# Variants of a nanobody against peptide-methionine (R)-S-oxide reductase

The surface this nanobody covers on peptide-methionine (R)-S-oxide reductase runs from a helix bearing two aromatic rings, across loops presenting proline, phenylalanine and tryptophan, to several strands. All structures and changes in binding described here are computed rather than measured.

Target: MKTLSEFEKYVLLEKGTEAPFSGEYNDFFEDGIYVCKMCEMPLFTSDSKFSGHCGWPSFDSSIENNVKEVLDRDGVRTEIICNHCNSHLGHVFRGEGFTAKNTRHCVNSVSLIFIPKESVK

Starting binder: EVQLVESGGGLVQPGRSLTLSCAASGFTVSDYDMGWYRQAPGKQRELVAAILGRFIFYADSVKGRFTISRDNAKNSIYLQMNSLRPEDTALYYCARWVKGRGDDDFVWGQGTQVTVSS

Here is the predicted structure of the unmutated complex.
């Protein structure tokens, strides 16, 4: 878990992006929480996950203040990073109207680990 | 205007080869992540191969048979498809994207049909 593949380093440290419609969590809607791949800080709950049809996992809210927003290097978009370890997560967009919170955290699956709710049968 | 135009599809027998081409206009291919997707009737569109910065990725079903490449001088990407199988039959799309953007920077071509049958 603390040892990253070269592609994981590309995304988390060099701000790369996984291909759309390819990520492990893109079409994934199980109950649980999503933690940072690098440091395991809780970032999103399954309750906030929705289908934005954009090709990447989408969340309409984050856990507490655990996700930080910074201006992207392109000067236009808003990057989201883990507030604990600064690993790249993706981008946040507002005004799209997918849910009542009107916010879409568009996140690379590679930046996340899913922790399921306590197992039942 | 940003456009992607695929070509090179066709009807071929199993075991044969095809090369798909994707000509880009309105942008420089080396500035974007790009890839090939395919969609068979009744199935979801799936990633076949991608150039993601310095990384090249292939779906497990095509590893060792397909090769993606980029020619910056021709502003194009290619998909060399060897040892074609009937299950490779699909409409093949070229795409380019910028991470996390909505539809305005995520561009598909119209697709080129590949049909593999005896």
């Amino acid at each position: 878990m603390k040892t990253l593949s070269e592609f994981e380093k590309y995304v988390l440290l060099e701000k790369g992006t996984e291909a759309p419609f390819s990520g492990e969590y893109n079409d994934f809607f199980e109950d649980g929480i999503y933690v940072c791949k690098m440091c395991e800080m809780p970032l999103f709950t399954s309750d906030s996950k929705f289908s934005g049809h954009c090709g990447w996992p989408s969340f309409d809210s984050s856990i507490e203040n655990n996700v930080k927003e910074v201006l992207d290097r392109d000067g236009v978009r808003t990057e989201i990073i883990c507030n604990h370890c600064n690993s790249h997560l993706g981008h946040v967009f507002r005004g799209e109207g997918f849910t009542a919170k009107n916010t879409r955290h568009c996140v690379n699956s590679v930046s996340l680990i899913f922790i399921p709710k306590e197992s039942v049968k | 205007e940003v456009q992607l135009v695929e070509s090179g599809g066709g009807l071929v027998q199993p075991g044969r080869s095809l090369t798909l081409s994707c000509a880009a206009s309105g942008f420089t291919v080396s500035d974007y992540d790009m890839g090939w997707y395919r969609q068979a009737p009744g199935k979801q569109r799936e990633l076949v191969a991608a150039i993601l910065g310095r990384f090249i990725f292939y779906a497990d079903s095509v590893k060792g048979r397909f090769t993606i490449s980029r020619d910056n001088a021709k502003n194009s990407i290619y998909l060399q498809m060897n040892s074609l199988r009937p299950e490779d039959t699909a409409l093949y799309y070229c795409a380019r994207w910028v991470k996390g953007r909505g539809d305005d920077d995520f561009v598909w071509g119209q697709g080129t049909q590949v049909t593999v049958s005896s």

Residues are numbered sequentially along each chain, without an antibody scheme. Every swap is made in the binder, on the running best, which is initially the starting sequence.

1. Asp33 grazes target Thr17, Phe57 has no stable partner, and Lys99 rests on Thr17 while its backbone hydrogen-bonds to target Arg77. Do glycine in place of Asp33, tyrosine in place of Phe57 and asparagine in place of Lys99 reduce affinity? Prediction: yes, affinity seems to decrease. The mutant cannot be placed reliably on the target, and no single swap can be blamed.

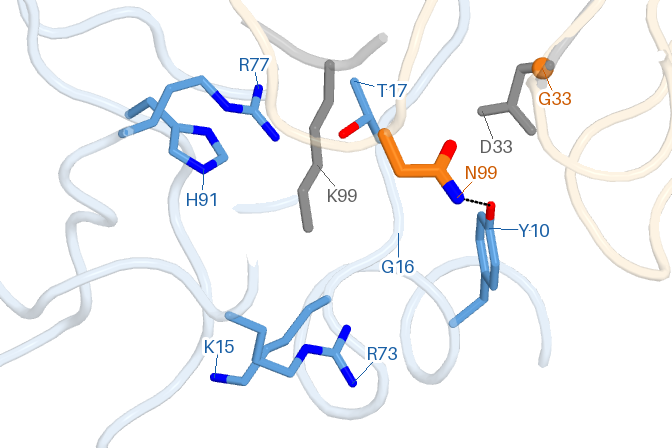
Asparagine 99 and glycine 33 near target Thr17 and Arg77, with old side chains gray, new ones orange and target residues blue. Only one of the repeated predictions is pictured each time, with dashes for its possible hydrogen bonds; the discussion ignores those that don't recur across predictions.

2. Val98, in CDR3, only brushes target Trp56. Should a mutant with aspartate in place of Val98 bind worse than the running best? Prediction: no, about the same. Aspartate finds no lasting partner, suggesting that its charge stays clear of the interface. Valine stays.

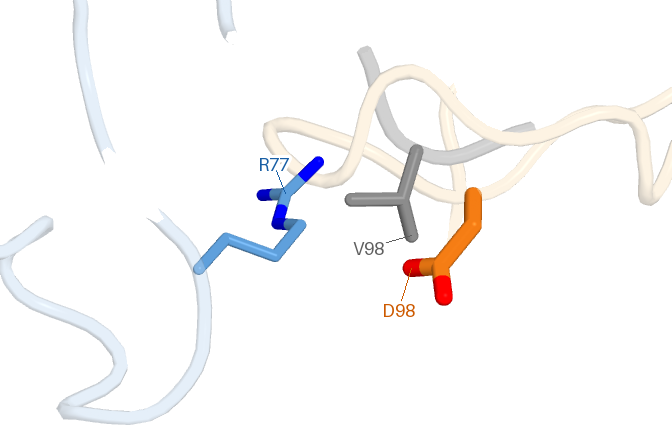
Aspartate in place of Val98, with target Arg77.

3. Gly100, in CDR3, lightly touches a patch including target Trp56, Arg77 and Phe93. Might valine in place of Gly100 make a weaker binder? Prediction: not weaker, just equivalent. Valine skims Arg77 and Phe93, and binder Arg101 settles against Phe93, perhaps offsetting the light contacts lost. Glycine stays.

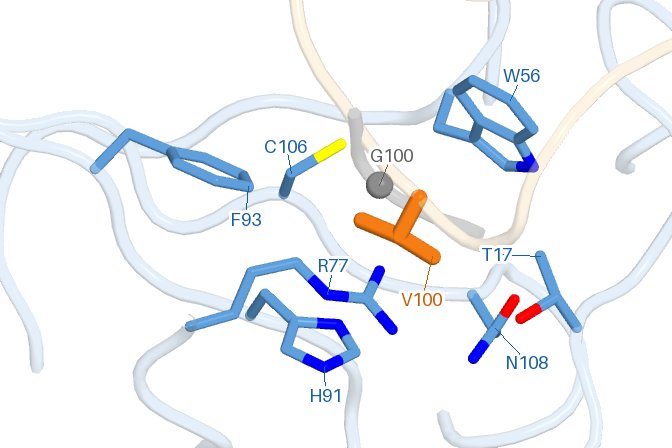
Valine in place of Gly100, with target Trp56, Arg77 and Phe93.

4. Phe106, in CDR3, lies against target Pro20 and Phe21. In what direction, if any, would tyrosine in place of Phe106 move binding? Prediction: it stays about level. Tyrosine adds contact with target Trp56 and a hydrogen bond to the backbone of target Cys54, which may only repay the cost of stripping water from its hydroxyl. The swap is dropped.

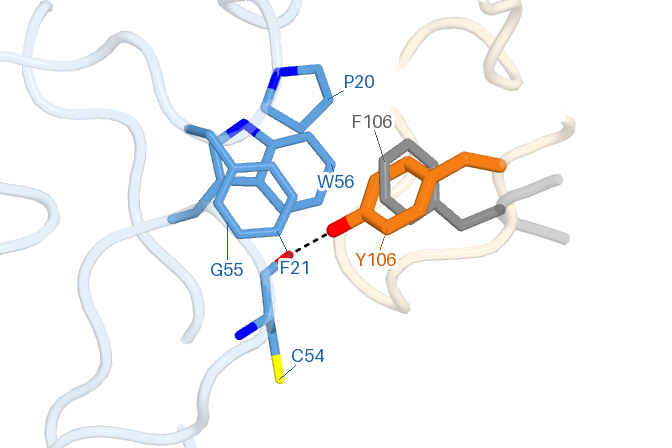
Tyrosine in place of Phe106, with target Pro20, Phe21, Cys54 and Trp56.

5. Phe55, in CDR2, covers Glu6, Phe7 and Tyr10 on the target's helix. Does the mutant with leucine in place of Phe55 bind more tightly? Prediction: no, binding is essentially unchanged. Leucine loses Phe7 but keeps Glu6 and Tyr10, apparently burying enough surface. Phenylalanine stays.

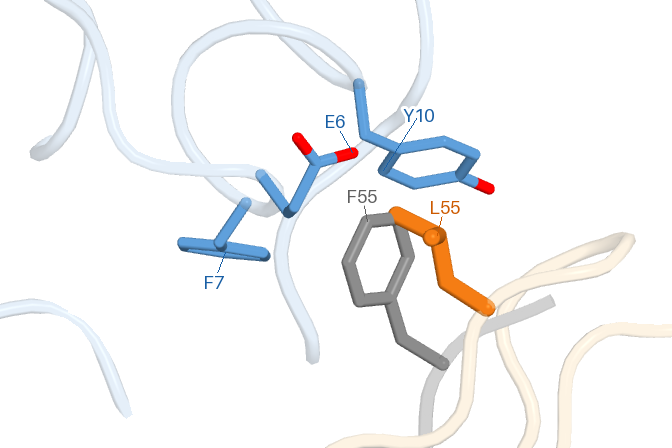
Leucine in place of Phe55, with target Glu6, Phe7 and Tyr10.

6. Leu52, in CDR2, sits against target Phe7 and Ala19. Does phenylalanine in place of Leu52 reduce affinity? Prediction: yes, it seems to fall. No dependable pose emerges, so crowding by the larger ring is only a guess.

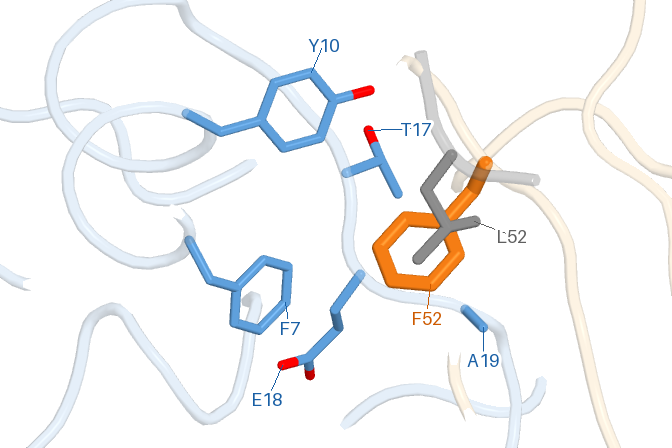
Phenylalanine in place of Leu52, with target Phe7 and Ala19.

7. Phe106 spans target Pro20 and Phe21. Should valine in place of Phe106 give worse binding than the running best? Prediction: no, it should bind better, and this mutant becomes the running best. Valine keeps Pro20 and gives up Phe21. A compact side chain may fit this loop more easily, though the contacts alone do not explain the gain.

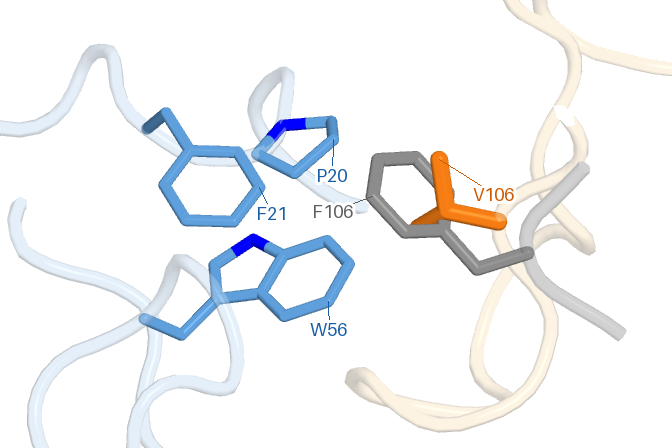
Valine in place of Phe106, with target Pro20, Phe21 and Trp56.

8. Gly53, in CDR2, just reaches target Tyr10. Might arginine in place of Gly53 weaken the binder? Prediction: yes, a weaker binder. Arginine also merely grazes Tyr10, while binder Leu52 loses target Ala19. The added bulk, or the loss of glycine's flexibility, may displace the loop.

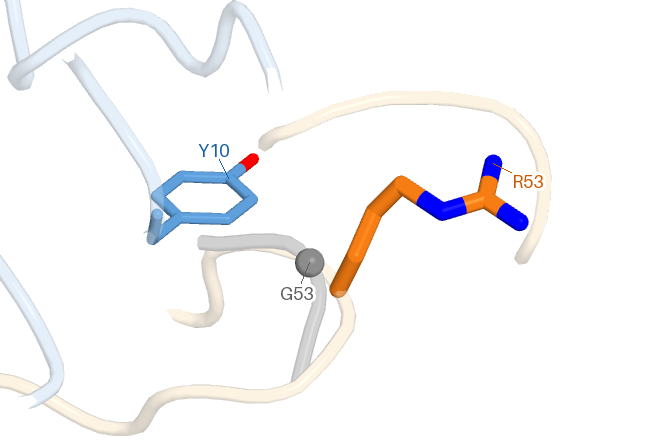
Arginine in place of Gly53, with target Tyr10.

9. Leu52 bridges target Phe7 and Ala19. Which way, if any, would valine in place of Leu52 move binding? Prediction: upward, giving a new running best. Valine holds only Phe7. Together with the phenylalanine mutant, this suggests that a small hydrophobic group fits best here.

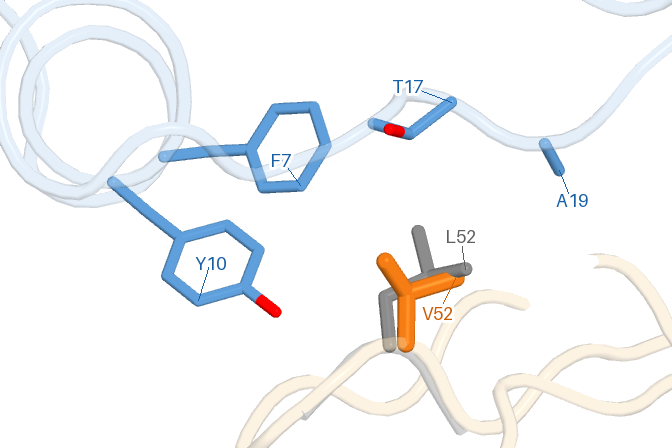
Valine in place of Leu52, with target Phe7 and Ala19.

10. Phe55 rests on target Glu6, Phe7 and Tyr10. Does tyrosine in place of Phe55 tighten binding? Prediction: no, binding is far weaker. Tyrosine keeps those contacts and hydrogen-bonds to the Glu6 backbone, but binder Val106 loses a contact with target Trp56. Accommodating the hydroxyl may cost more than the bond returns.

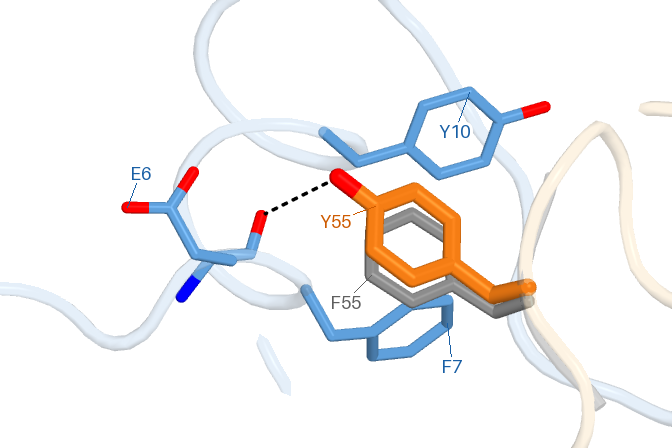
Tyrosine in place of Phe55, with target Glu6, Phe7 and Tyr10.

11. Phe57, in CDR2, now leans on target Phe7. Does tyrosine in place of Phe57 reduce affinity? Prediction: yes, affinity seems to decrease. Tyrosine makes no stable contact, perhaps because its hydroxyl draws the ring toward water.

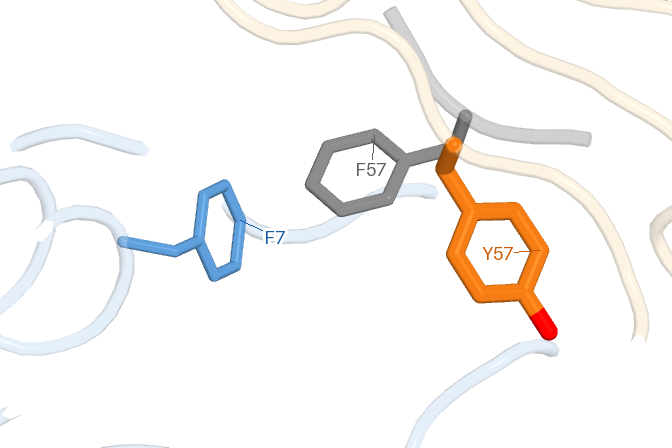
Tyrosine in place of Phe57, with target Phe7.

12. Val52 meets target Phe7, Val98 brushes target Arg77, and the Lys99 backbone hydrogen-bonds to that arginine. Should leucine in place of Val52, isoleucine in place of Val98 and methionine in place of Lys99 worsen binding? Prediction: no, this mutant should bind better, and it becomes the running best. Leucine regains target Ala19, and isoleucine lies against Arg77. Methionine keeps the backbone bond and nestles among target Thr17, Trp56, Gly90, Cys106, Val107 and Asn108, a pocket that plausibly prefers an uncharged chain. The pose shifts: binder Gly100, Arg101 and Gly102 gain hydrogen bonds to target Arg104, Arg94 and Glu96, respectively, while binder Tyr37 and Phe57 lose their packing against target Pro20 and Phe7. No swap can take sole credit.

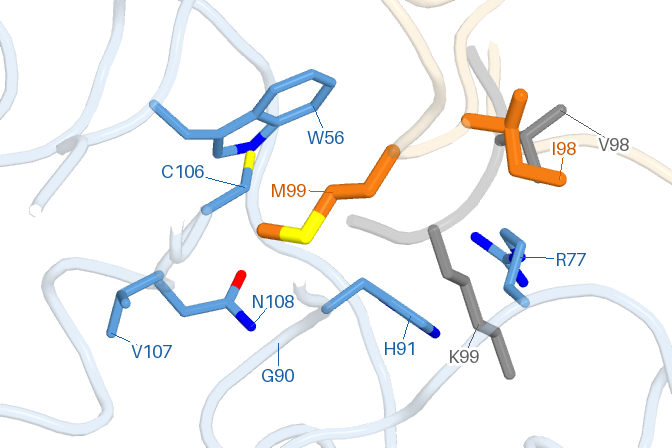
Methionine 99 and isoleucine 98 with target Trp56, Arg77 and Cys106, the old binder overlaid on the new pose.

13. Leu52 again touches target Phe7 and Ala19. Might valine in place of Leu52 make a weaker binder in this pose? Prediction: stronger, in fact, and the swap is carried forward. Valine keeps Phe7, and binder Phe57 returns to that ring, possibly because the shorter neighbor leaves room. The preceding gain therefore probably comes from the CDR3 swaps.

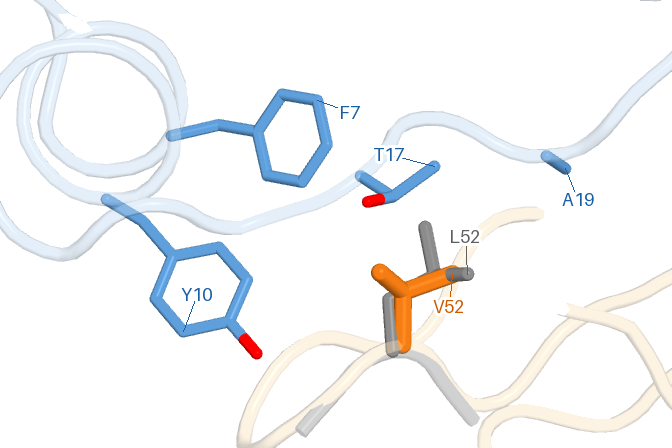
Valine in place of Leu52, with target Phe7 and Ala19.

14. Phe55 still covers target Glu6, Phe7 and Tyr10. In what direction, if any, would tyrosine in place of Phe55 move binding now? Prediction: downward. The packing persists and the bond to the Glu6 backbone forms again, suggesting that the hydroxyl is costly to bury in either pose.

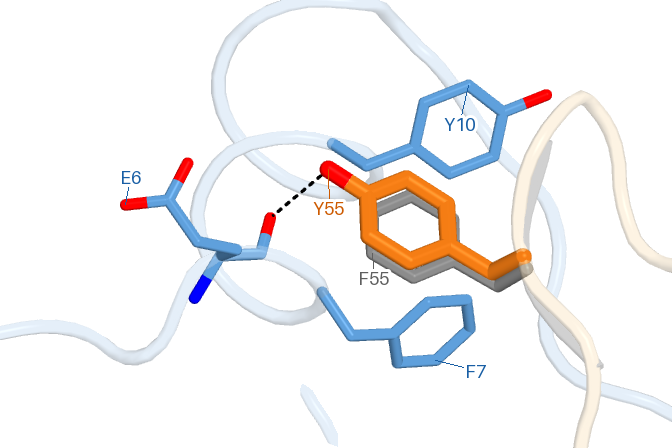
Tyrosine in place of Phe55, with target Glu6, Phe7 and Tyr10.

15. Val52 touches target Phe7, the Gly102 backbone bonds to target Glu96, and Val106 meets target Pro20 and Trp56. Do leucine in place of Val52, aspartate in place of Gly102 and phenylalanine in place of Val106 tighten binding? Prediction: no, binding is much weaker. Leucine adds target Ala19, aspartate loses Glu96, and phenylalanine trades Trp56 for target Phe21. Binder Phe57 leaves Phe7, and Met99 loses target Val107 and Asn108. Undoing two favorable swaps probably contributes, and Glu96 may repel the aspartate.

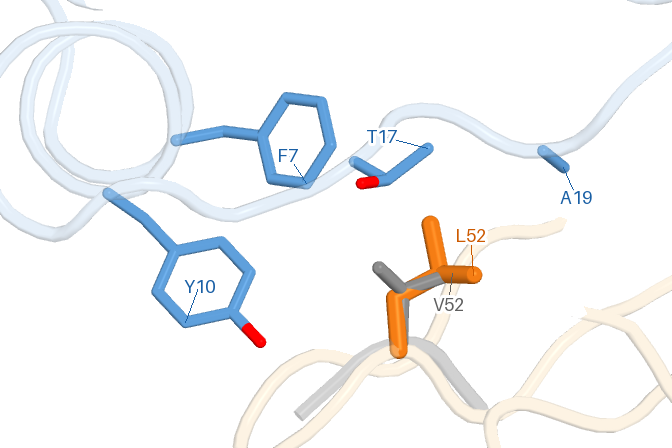
Leucine in place of Val52, with target Phe7 and Ala19.

16. Phe55 covers the target's helix, Ile98 grazes target Trp56 and Arg77, and Arg101 rests on target Phe93 while bonding to the target's Arg94 backbone. Do methionine in place of Phe55, tyrosine in place of Ile98 and methionine in place of Arg101 reduce affinity? Prediction: yes, it seems to drop sharply. Tyr98 hydrogen-bonds to Arg77, but Met55 loses target Phe7, and Met101 trades the Arg94 bond for contact with target Glu96. Binder Val52 moves from Phe7 to target Tyr10, and Met99 loses part of its pocket. Both loops may be loosened, though the swaps' effects cannot be separated.

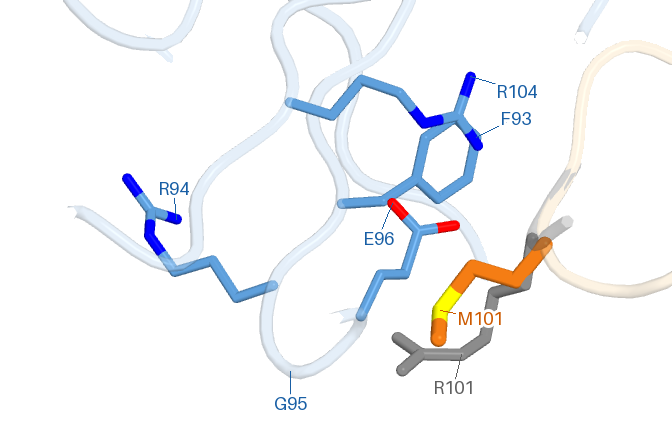
Methionine in place of Arg101, with target Phe93, Arg94 and Glu96.

17. Phe55 lies across target Glu6, Phe7 and Tyr10. Should methionine in place of Phe55, alone, give worse binding? Prediction: yes, worse than the running best. Methionine keeps Glu6 and Tyr10, binder Val52 gains Tyr10, and both Met55 and binder Phe57 are off Phe7. Leucine at 55 also gives up Phe7 without a predicted penalty, so methionine's flexibility or the disturbance of Phe57 may matter more.

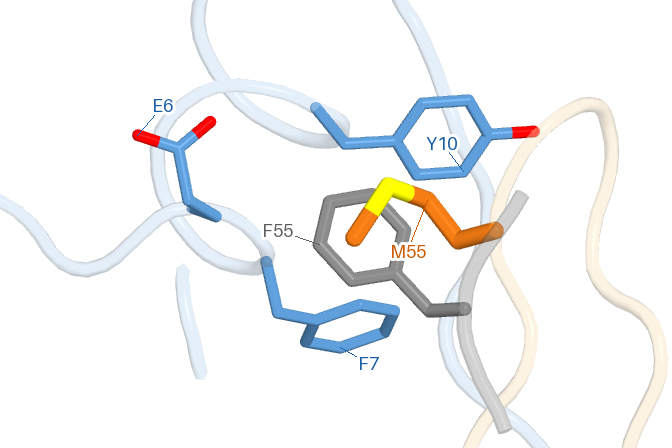
Methionine in place of Phe55, with target Glu6, Phe7 and Tyr10.

18. Phe57 sits against target Phe7. Might glutamine in place of Phe57 make a weaker binder? Prediction: not weaker, roughly equivalent. Glutamine keeps that contact, although binder Met99 loses target Val107 and Asn108. Reaching Phe7 seems to count for more than being aromatic. Phenylalanine stays.

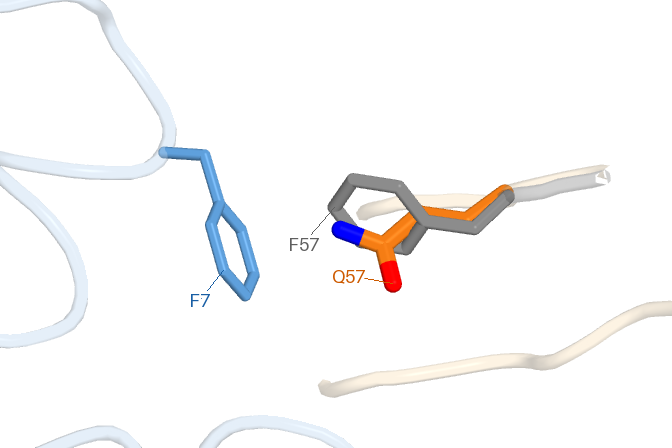
Glutamine in place of Phe57, with target Phe7.

The best design overall is mutant 13, which differs from the start by Val52, Ile98, Met99 and Val106. Its interface is modelled with confidence, and it is predicted to bind far better than the starting binder.

Final binder: EVQLVESGGGLVQPGRSLTLSCAASGFTVSDYDMGWYRQAPGKQRELVAAIVGRFIFYADSVKGRFTISRDNAKNSIYLQMNSLRPEDTALYYCARWIMGRGDDDVVWGQGTQVTVSS

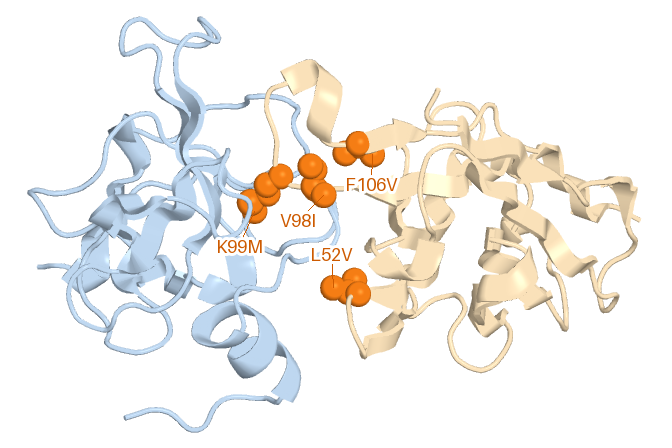
The final complex, with the target pale blue, the binder pale orange and side chains that differ from the start as orange spheres.

Against the target's helix, the predictions favor a compact valine at binder position 52, glycine at 53, phenylalanine at 55 (leucine is tolerated in the starting design) and a side chain at 57 that reaches target Phe7. In CDR3 they favor isoleucine at 98 paired with a pocket-filling methionine at 99, and valine over an aromatic ring at 106. Binder Gly100, Arg101 and Gly102 add hydrogen bonds involving backbone atoms.

Several untested binder residues also carry the modelled interface. Arg54 forms a salt bridge with target Glu14, while Tyr37, Leu47, Trp97 and Trp108 line the target loop from Ala19 to Ser22, and Asp105 meets target Trp56.

The predictions disfavor bulk at binder positions 52 and 53, tyrosine at 55 or 57, and methionine at 55. On this surface, an added hydrogen bond or contact does not by itself improve predicted binding.